User: The target is a DUF3617 family protein from a Verrucomicrobiota bacterium.

Target sequence: MNLNPGYIWKRGWAVLVLCMLALGSASARAGDFKFEAQLVWATDDEKSPDNKHKPVDEETRKVFENLPLKWKHFFEVKRETSTVSKGGSKKMAMSERCSIEIRHIEGQKFEVTLFGSKDKVCSKQTQTLEKGKSLVVGGNAPNKTAWLVVLKRIE

Starting nanobody: QVQLVESGGGLVQAGGSLRLSCTASGRTISTWSVAWFRQAPGKEREFLATVYGDDGSIYYMDSVKGRFTISRDKGKNTVYLQMDSLKPEDTAVYYCTAADEGEYINVYWGQGTQVTVSS

Computed backbone of the complex, before any changes:
């Protein structure tokens, strides 16, 4: 007889959620997950369209080098950090026309929503984001460029 | 919800072959760019190969060129990585990633499939 109840338990999701609820930590704590959001301008031109925008740092460059994206150059526009409580959500305004919302679902799973102008929902996806992992969302812009948000979980 | 699921991993002896599959659900990825990566314990994630959605062109890293072959089956909504002449150094978790570059840009990752090559 092949019993496989342990397969579900090796992921530990249910135990982690119960332990956090049982400890009462949510009532006394500020937040449990820390994220860094980076607004990035993507282009095939070697020069930034705004000379104040700097090329992305080495860590961010590695993120883009490991993705099948078509742009050759990436420039950092803005960077913000925020904290998301367990079971909670946080919305960060990245520009006048771009906001990103992070909602904790369970375990290390998050729902990420990209908003455009006037809070139009442009993209929504659910991903498991372990500490140190990033996801990338964005939209196309004129002249074959794009604006991207790199969302990294730092805690 | 778009999900990428890798499969085809397992235990194989050195010199053997495996074919990994990256199958998408929720949306058709026939026009998306898809890449394969791997990560061995204690090492950084390593890019291996990509097939681009716009023209179907393919790029391989030198470390796997000639041994690994990426291909796409649009009818099955799947991208493959054929791995031949496997070495113990190829032991890793293999991930696919896909980028939708249509109206909005979205990047998705699979959960990974373990490949173990015994000597």
């Amino acid at each position: 007889m092949n019993l496989n109840p342990g397969y579900i338990w090796k992921r530990g999701w249910a135990v982690l959620v119960l332990c956090m609820l049982a400890l009462g930590s949510a009532s006394a704590r500020a937040g449990d997950f820390k994220f860094e959001a980076q607004l990035v301008w993507a282009t095939d031109d070697e020069k930034s369209p705004d000379n104040k925008h700097k090329p992305v740092d080495e860590e961010t460059r590695k993120v883009f080098e490991n993705l099948p994206l078509k742009w050759k150059h990436f420039f950092e526009v803005k960077r913000e950090t925020s904290t998301v409580s367990k079971g909670g959500s946080k919305k960060m305004a990245m520009s006048e026309r771009c906001s990103i919302e992070i909602r904790h679902i369970e375990g290390q799973k998050f729902e990420v929503t990209l908003f455009g102008s006037k809070d139009k929902v442009c993209s929504k996806q659910t991903q498991t984001l372990e500490k140190g992992k990033s996801l990338v969302v964005g939209g196309n812009a004129p002249n074959k460029t794009a604006w991207l948000v790199v969302l990294k979980r730092i805690e | 919800q778009v999900q990428l699921v890798e499969s085809g991993g397992g235990l194989v002896q050195a010199g053997g072959s495996l074919r990994l599959s990256c199958t998408a659900s929720g949306r058709t990825i026939s026009t998306w760019s898809v890449a394969w990566f791997r990560q061995a314990p204690g090492k950084e994630r390593e890019f291996l190969a990509t097939v681009y959605g716009d023209d179907g062109s393919i790029y391989y890293m030198d470390s796997v060129k000639g041994r690994f072959t990426i291909s796409r089956d649009k009818g099955k909504n799947t991208v493959y990585l054929q791995m031949d002449s496997l070495k113990p150094e190829d032991t890793a978790v293999y991930y696919c990633t896909a980028a939708d570059e249509g109206e909005y840009i979205n990047v998705y990752w699979g959960q990974g499939t373990q490949v173990t090559v015994s000597s």

All structures and outcomes here are computational predictions, not assay results.

With Y104S, N106T and V107Y, numbered sequentially along the nanobody, is the predicted binding stronger or weaker?

Advisor: Weaker. Originally, binder Tyr104 rests against target Cys122, Asn106 hydrogen-bonds to target Ser123 and Gln125, and Val107 contacts target Leu67 and Val136. The variant has no reliable pose, so the cause is unclear.

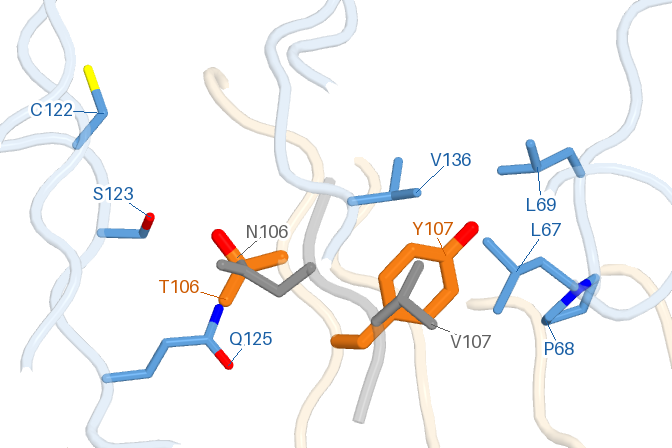
V107Y and N106T near Leu67, Ser123, Gln125 and Val136, with old side chains gray, new ones orange and target residues blue. The close-ups each come from a single predicted structure, whose polar contacts are dashed; the text counts only contacts that most of the models share.

User: Is predicted binding up, down or flat after S33I, I105T and V107L?

Advisor: Down, with no dependable pose. Binder Ile105 normally nestles among target Trp71, Gly138, Gly139 and Leu148, a largely nonpolar site that may suit threonine poorly, though the other substitutions could be responsible.

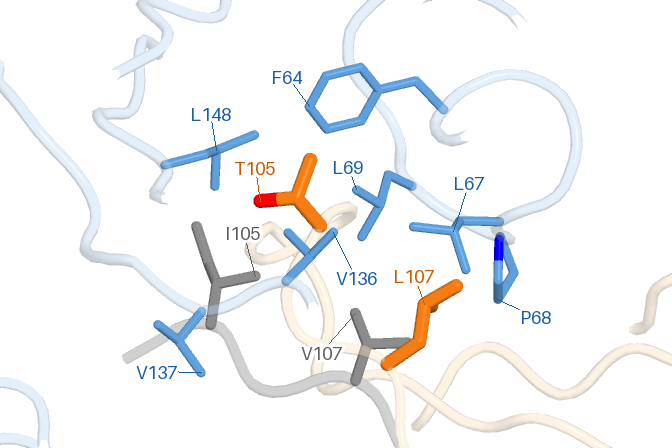
I105T and V107L overlaid on the earlier pose, near target Leu67, Val136 and Leu148.

User: Do T97F, G102D and I105V compromise recognition?

Advisor: No, predicted recognition is about unchanged, and the starting design stays. Binder Val105 keeps isoleucine's contacts, and Asp102 keeps the backbone hydrogen bond to target Asn140. Binder Phe97 adds target Leu67 to its Pro68 contact, but binder Val107 loses Leu67, so gains and losses may cancel.

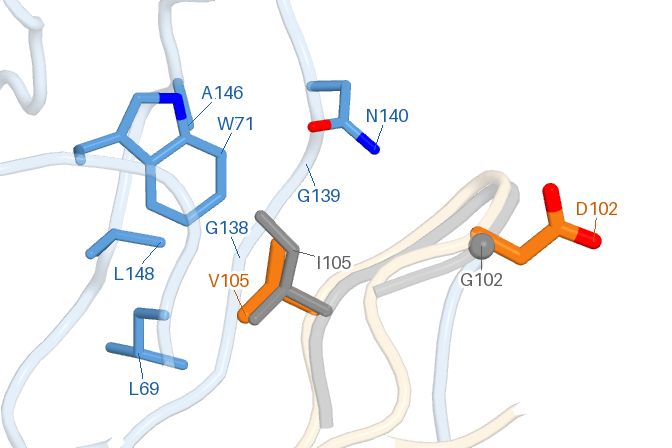
I105V and G102D near target Trp71, Gly138, Asn140 and Leu148.

User: Can E101L, I105P and Y108I be regarded as beneficial?

Advisor: No, they are predicted to be highly detrimental. No trustworthy pose emerges, but proline lacks the amide hydrogen for backbone pairing like binder Ile105's with target Gly138. Leucine also cannot make binder Glu101's side-chain hydrogen bond to target Lys70.

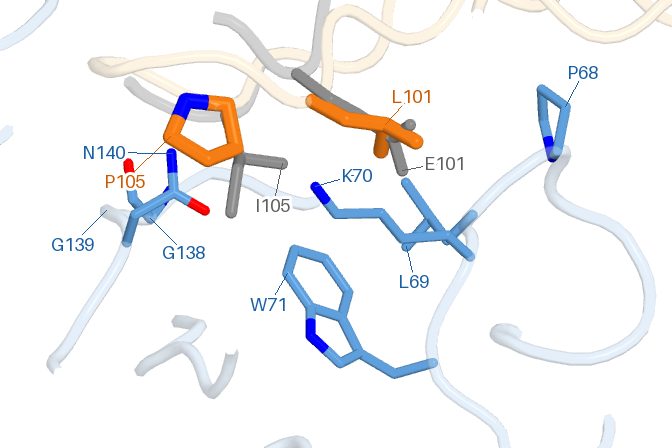
I105P and E101L overlaid on the earlier pose, near target Lys70, Trp71 and Gly138.

User: How would a variant carrying T97K and Y104L fare?

Advisor: Likely far worse than the best design so far, and its placement is uncertain. Lysine may bring an unwelcome charge to where binder Thr97 meets target Pro68, while leucine removes the aromatic ring beside target Cys122.

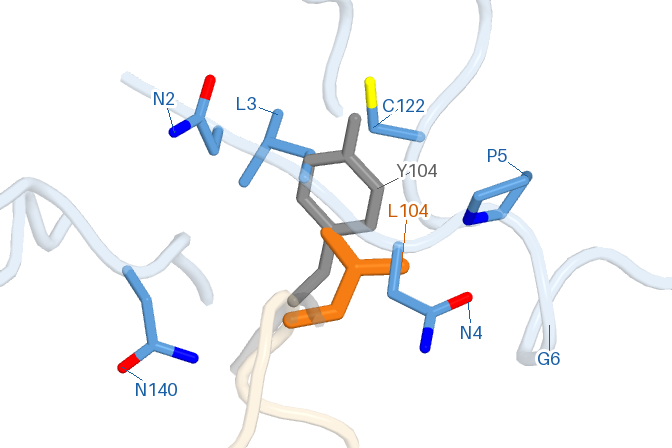
Y104L with target Cys122, Asn140 and residues Asn2 to Gly6.

User: Do Y104K and I105T reduce affinity?

Advisor: Yes, predicted affinity falls sharply, with no credible pose. Both make the binder's CDR3 loop more polar where it meets target Cys122, Trp71 and Leu148, which plausibly weakens packing.

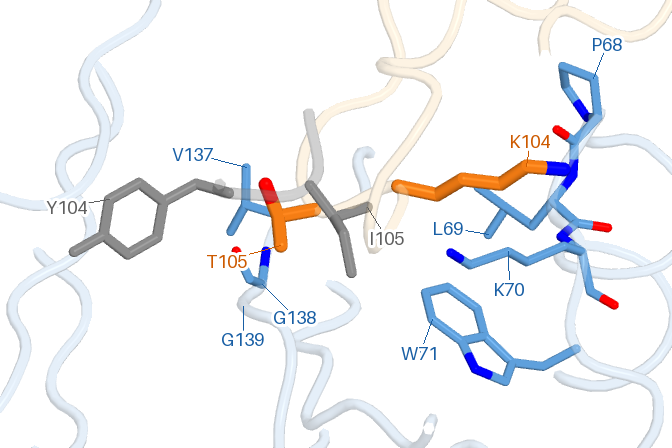
I105T and Y104K overlaid on the earlier pose, near target Trp71, Gly138 and Gly139.

User: Would A99M, Y104F and Y108E make a stronger or weaker binder?

Advisor: Weaker, by prediction. Methionine adds bulk where binder Ala99 meets target Pro68, and glutamate replaces the ring lying against target Gln125, while Phe104 stays aromatic. Without a reliable pose, none can be singled out.

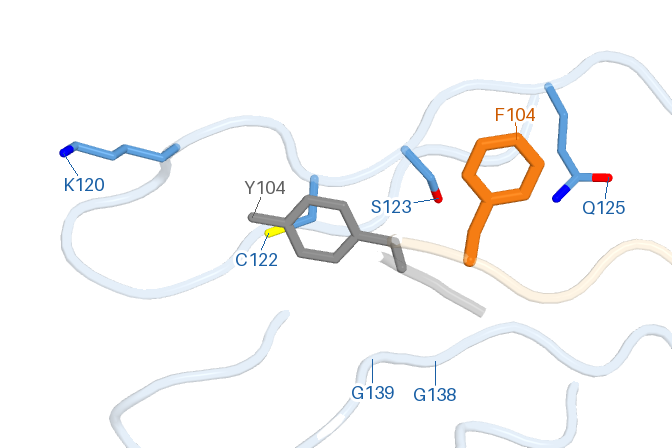
Y104F near target Lys120, Cys122 and Ser123.

User: Up, down or flat after T50P and Y108P?

Advisor: Predicted binding is down, and the pose is unresolved. Binder Thr50 only grazes target Pro68, while binder Tyr108 leans on target Gln125. Either proline might distort the nanobody's backbone.

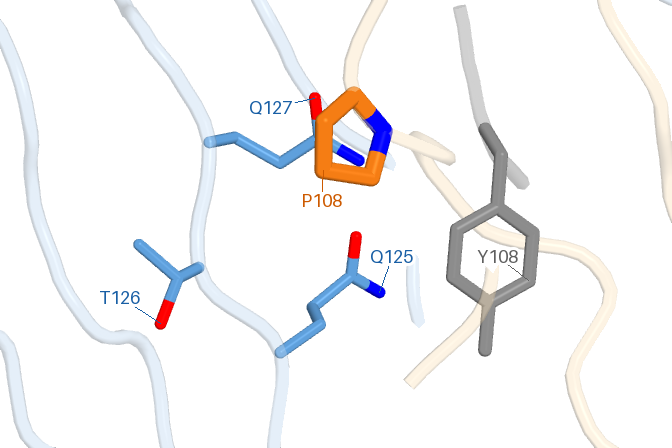
Y108P overlaid on the earlier pose, beside target Gln125, Thr126 and Gln127.

User: Do E101Q and V107I compromise recognition?

Advisor: No, predicted recognition improves, making this the best design so far, and both carry forward. Binder Ile107 retains target Leu67 and Val136 and also reaches Leu69, although the backbone bond to Val136 drops out. Binder Gln101 keeps target Leu69 but loses Lys70. Fuller hydrophobic packing may explain the gain, though neither substitution is tested alone.

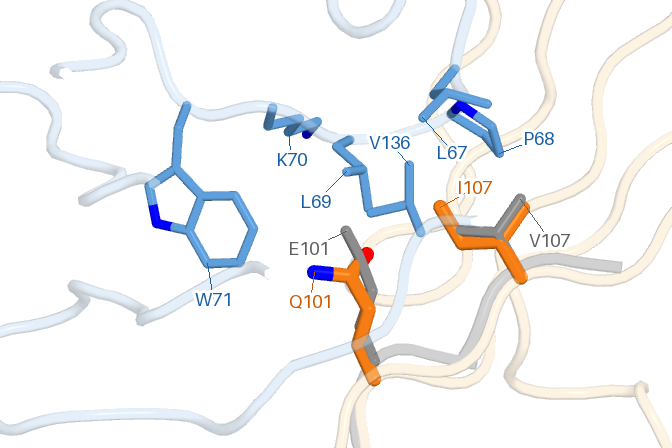
V107I and E101Q near target Leu67, Leu69, Lys70 and Val136.

User: Are Y52L, Q101L and N106H beneficial on that background?

Advisor: No, they are predicted to be detrimental, and the binder shifts. Its Leu52 loses tyrosine's contacts with target Pro68 and Lys70, and Leu101 moves from target Leu69 to Lys70 and Trp71. Binder His106 hydrogen-bonds to target Ser123 but no longer Gln125. These losses may outweigh the new contacts.

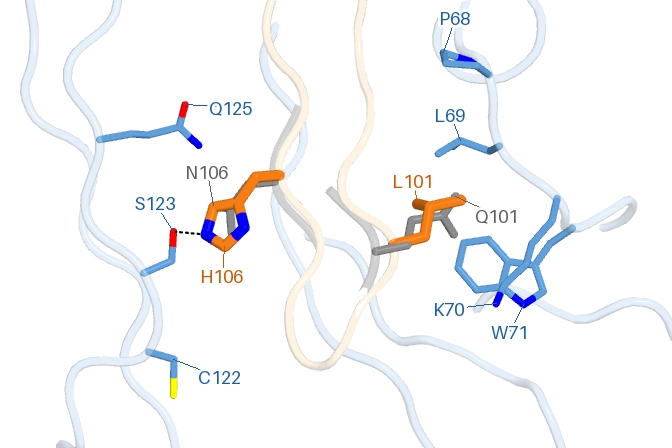
Q101L and N106H near target Lys70, Trp71, Ser123 and Gln125.

User: How would the binder fare with A99L and N106R?

Advisor: Likely worse than the best design so far. Binder Leu99 presses against target Pro68 and Leu69, which alanine only brushes, and Arg106 trades hydrogen bonds to target Ser123 and Gln125 for packing against Ser123. The pose moves, perhaps to accommodate the added bulk.

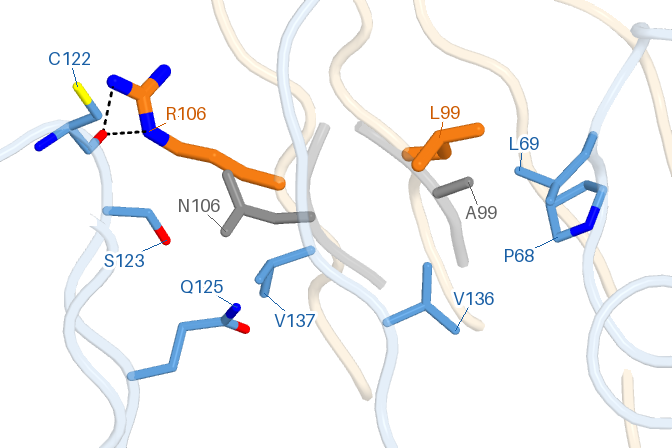
N106R and A99L near target Pro68, Leu69, Ser123 and Gln125.

User: Do S33R, T50V and T97V reduce affinity?

Advisor: No, predicted affinity seems steady, and they are not kept. In a shifted pose, binder Arg33 and Gln101 gain hydrogen bonds to the backbone of the target's Pro68 to Lys70 loop, and Val97 keeps Pro68. However, binder Val50 has no steady contact, and Tyr52 and Asp54 lose target Lys70, possibly offsetting the gains.

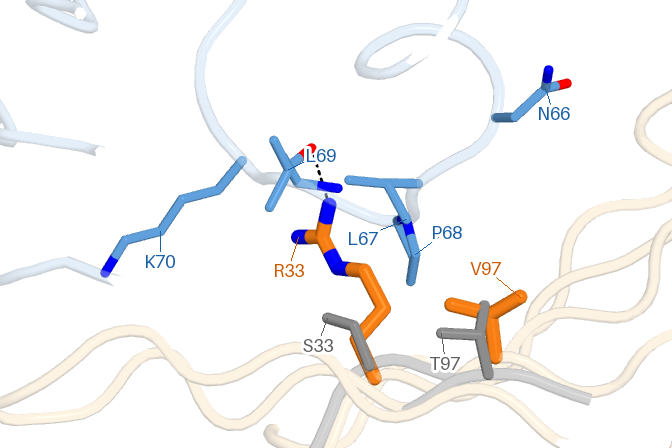
S33R and T97V near target Pro68, Leu69 and Lys70.

User: Stronger or weaker with Q101S and Y104F?

Advisor: Weaker, as modelled, with a shifted pose. Binder Phe104 still meets target Cys122, but Ser101 gives up target Leu69 and makes a backbone hydrogen bond to Asn140. Serine may be too short to maintain that packing.

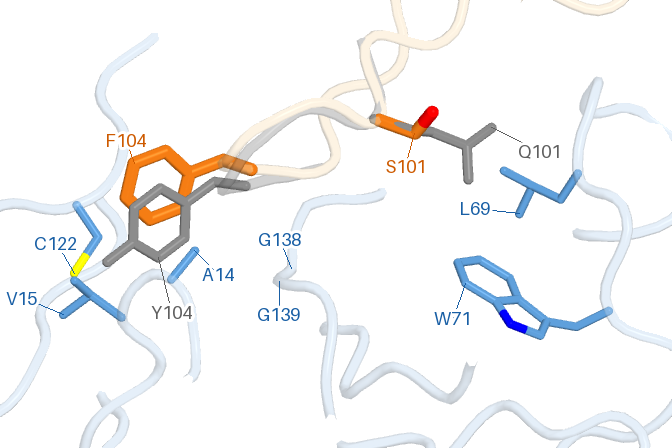
Y104F and Q101S near target Leu69, Trp71 and Cys122.

User: Up, down or flat after S33L, S57D and Y108R?

Advisor: Predicted binding is sharply down. Binder Ser33 ordinarily touches target Pro68, Ser57 hydrogen-bonds to target Lys70, and Tyr108 lies against target Gln125. With no convincing pose, the contacts cannot explain the drop.

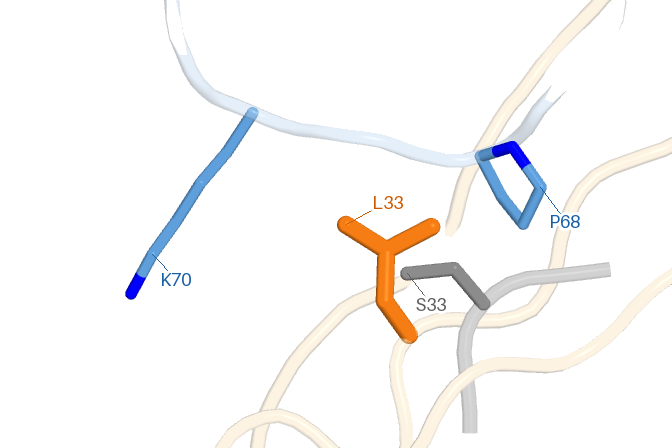
S33L beside target Pro68 and Lys70.

User: Do S33V, E103N and Y104N compromise recognition?

Advisor: Yes, predicted recognition is severely compromised, and no pose is dependable. Binder Glu103 only skims target Gly139 and Asn140, so losing the ring against target Cys122 is a likelier suspect, though replacing binder Ser33 could also matter.

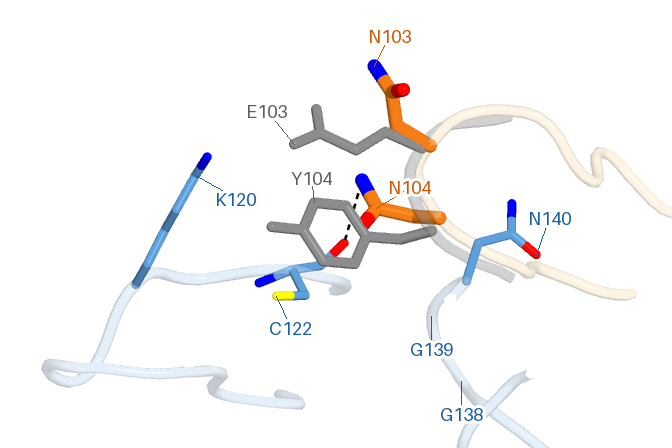
Y104N and E103N near target Cys122, Gly139 and Asn140.

User: Can Y52K, Y104F and N106R be regarded as beneficial?

Advisor: Yes, they are predicted to be highly beneficial, and all are kept. Binder Lys52 retains target Pro68 but leaves Lys70, Phe104 stays on target Cys122, and Arg106 merely brushes its neighbours, losing asparagine's hydrogen bonds. Binder Asp54 also loses its salt bridge to target Lys70.

The gain may come from the shifted pose: binder Val2 now hydrogen-bonds through its backbone to target Gln127, Ser33 bonds to target Leu67's backbone, and Phe37 meets target Val63. Y104F and N106R each appear in earlier, poorer variants, but Y52K is never isolated, so credit belongs to the combination.

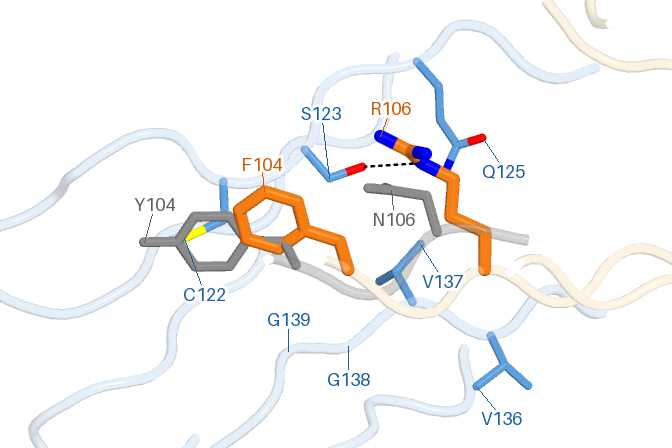
Y104F and N106R near target Cys122, Ser123, Gln125 and Val136.

User: Which design is best overall, and what does this target want?

Advisor: That variant, carrying Y52K, E101Q, Y104F, N106R and V107I, is predicted to bind far better than the start, with a confidently modelled interface.

Final sequence: QVQLVESGGGLVQAGGSLRLSCTASGRTISTWSVAWFRQAPGKEREFLATVKGDDGSIYYMDSVKGRFTISRDKGKNTVYLQMDSLKPEDTAVYYCTAADQGEFIRIYWGQGTQVTVSS

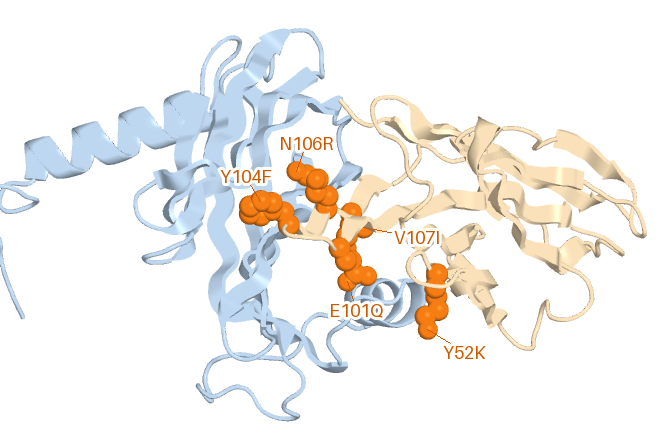
The whole final complex, with target pale blue, binder pale orange and changed side chains as orange spheres.

The predictions favor a CDR3 with branched hydrophobic residues at binder positions 105 and 107, their backbones pairing with target Gly138 and Val136. Isoleucine, or perhaps valine, at 105 fits against target Trp71 and Leu148, while isoleucine at 107 covers target Phe64, Leu67, Leu69 and Val136.

They also favor an aromatic ring at binder 104 against target Cys122, tyrosine at 108 against target Gln125 and Gln127, and glutamine at 101 along the target's Pro68 to Lys70 loop. Binder Phe37, Phe47 and Trp109 pack against the target's helix, where Glu44 and Arg45 form salt bridges with target Lys62 and Glu59. Side-chain hydrogen bonds from binder 106 appear dispensable.

Variants fare worse with proline or threonine at binder 105, nonaromatic residues at 104 or 108, bulk at 99, or hydrophobic residues at 33. Each comes with other substitutions, so these are patterns to avoid rather than isolated causes.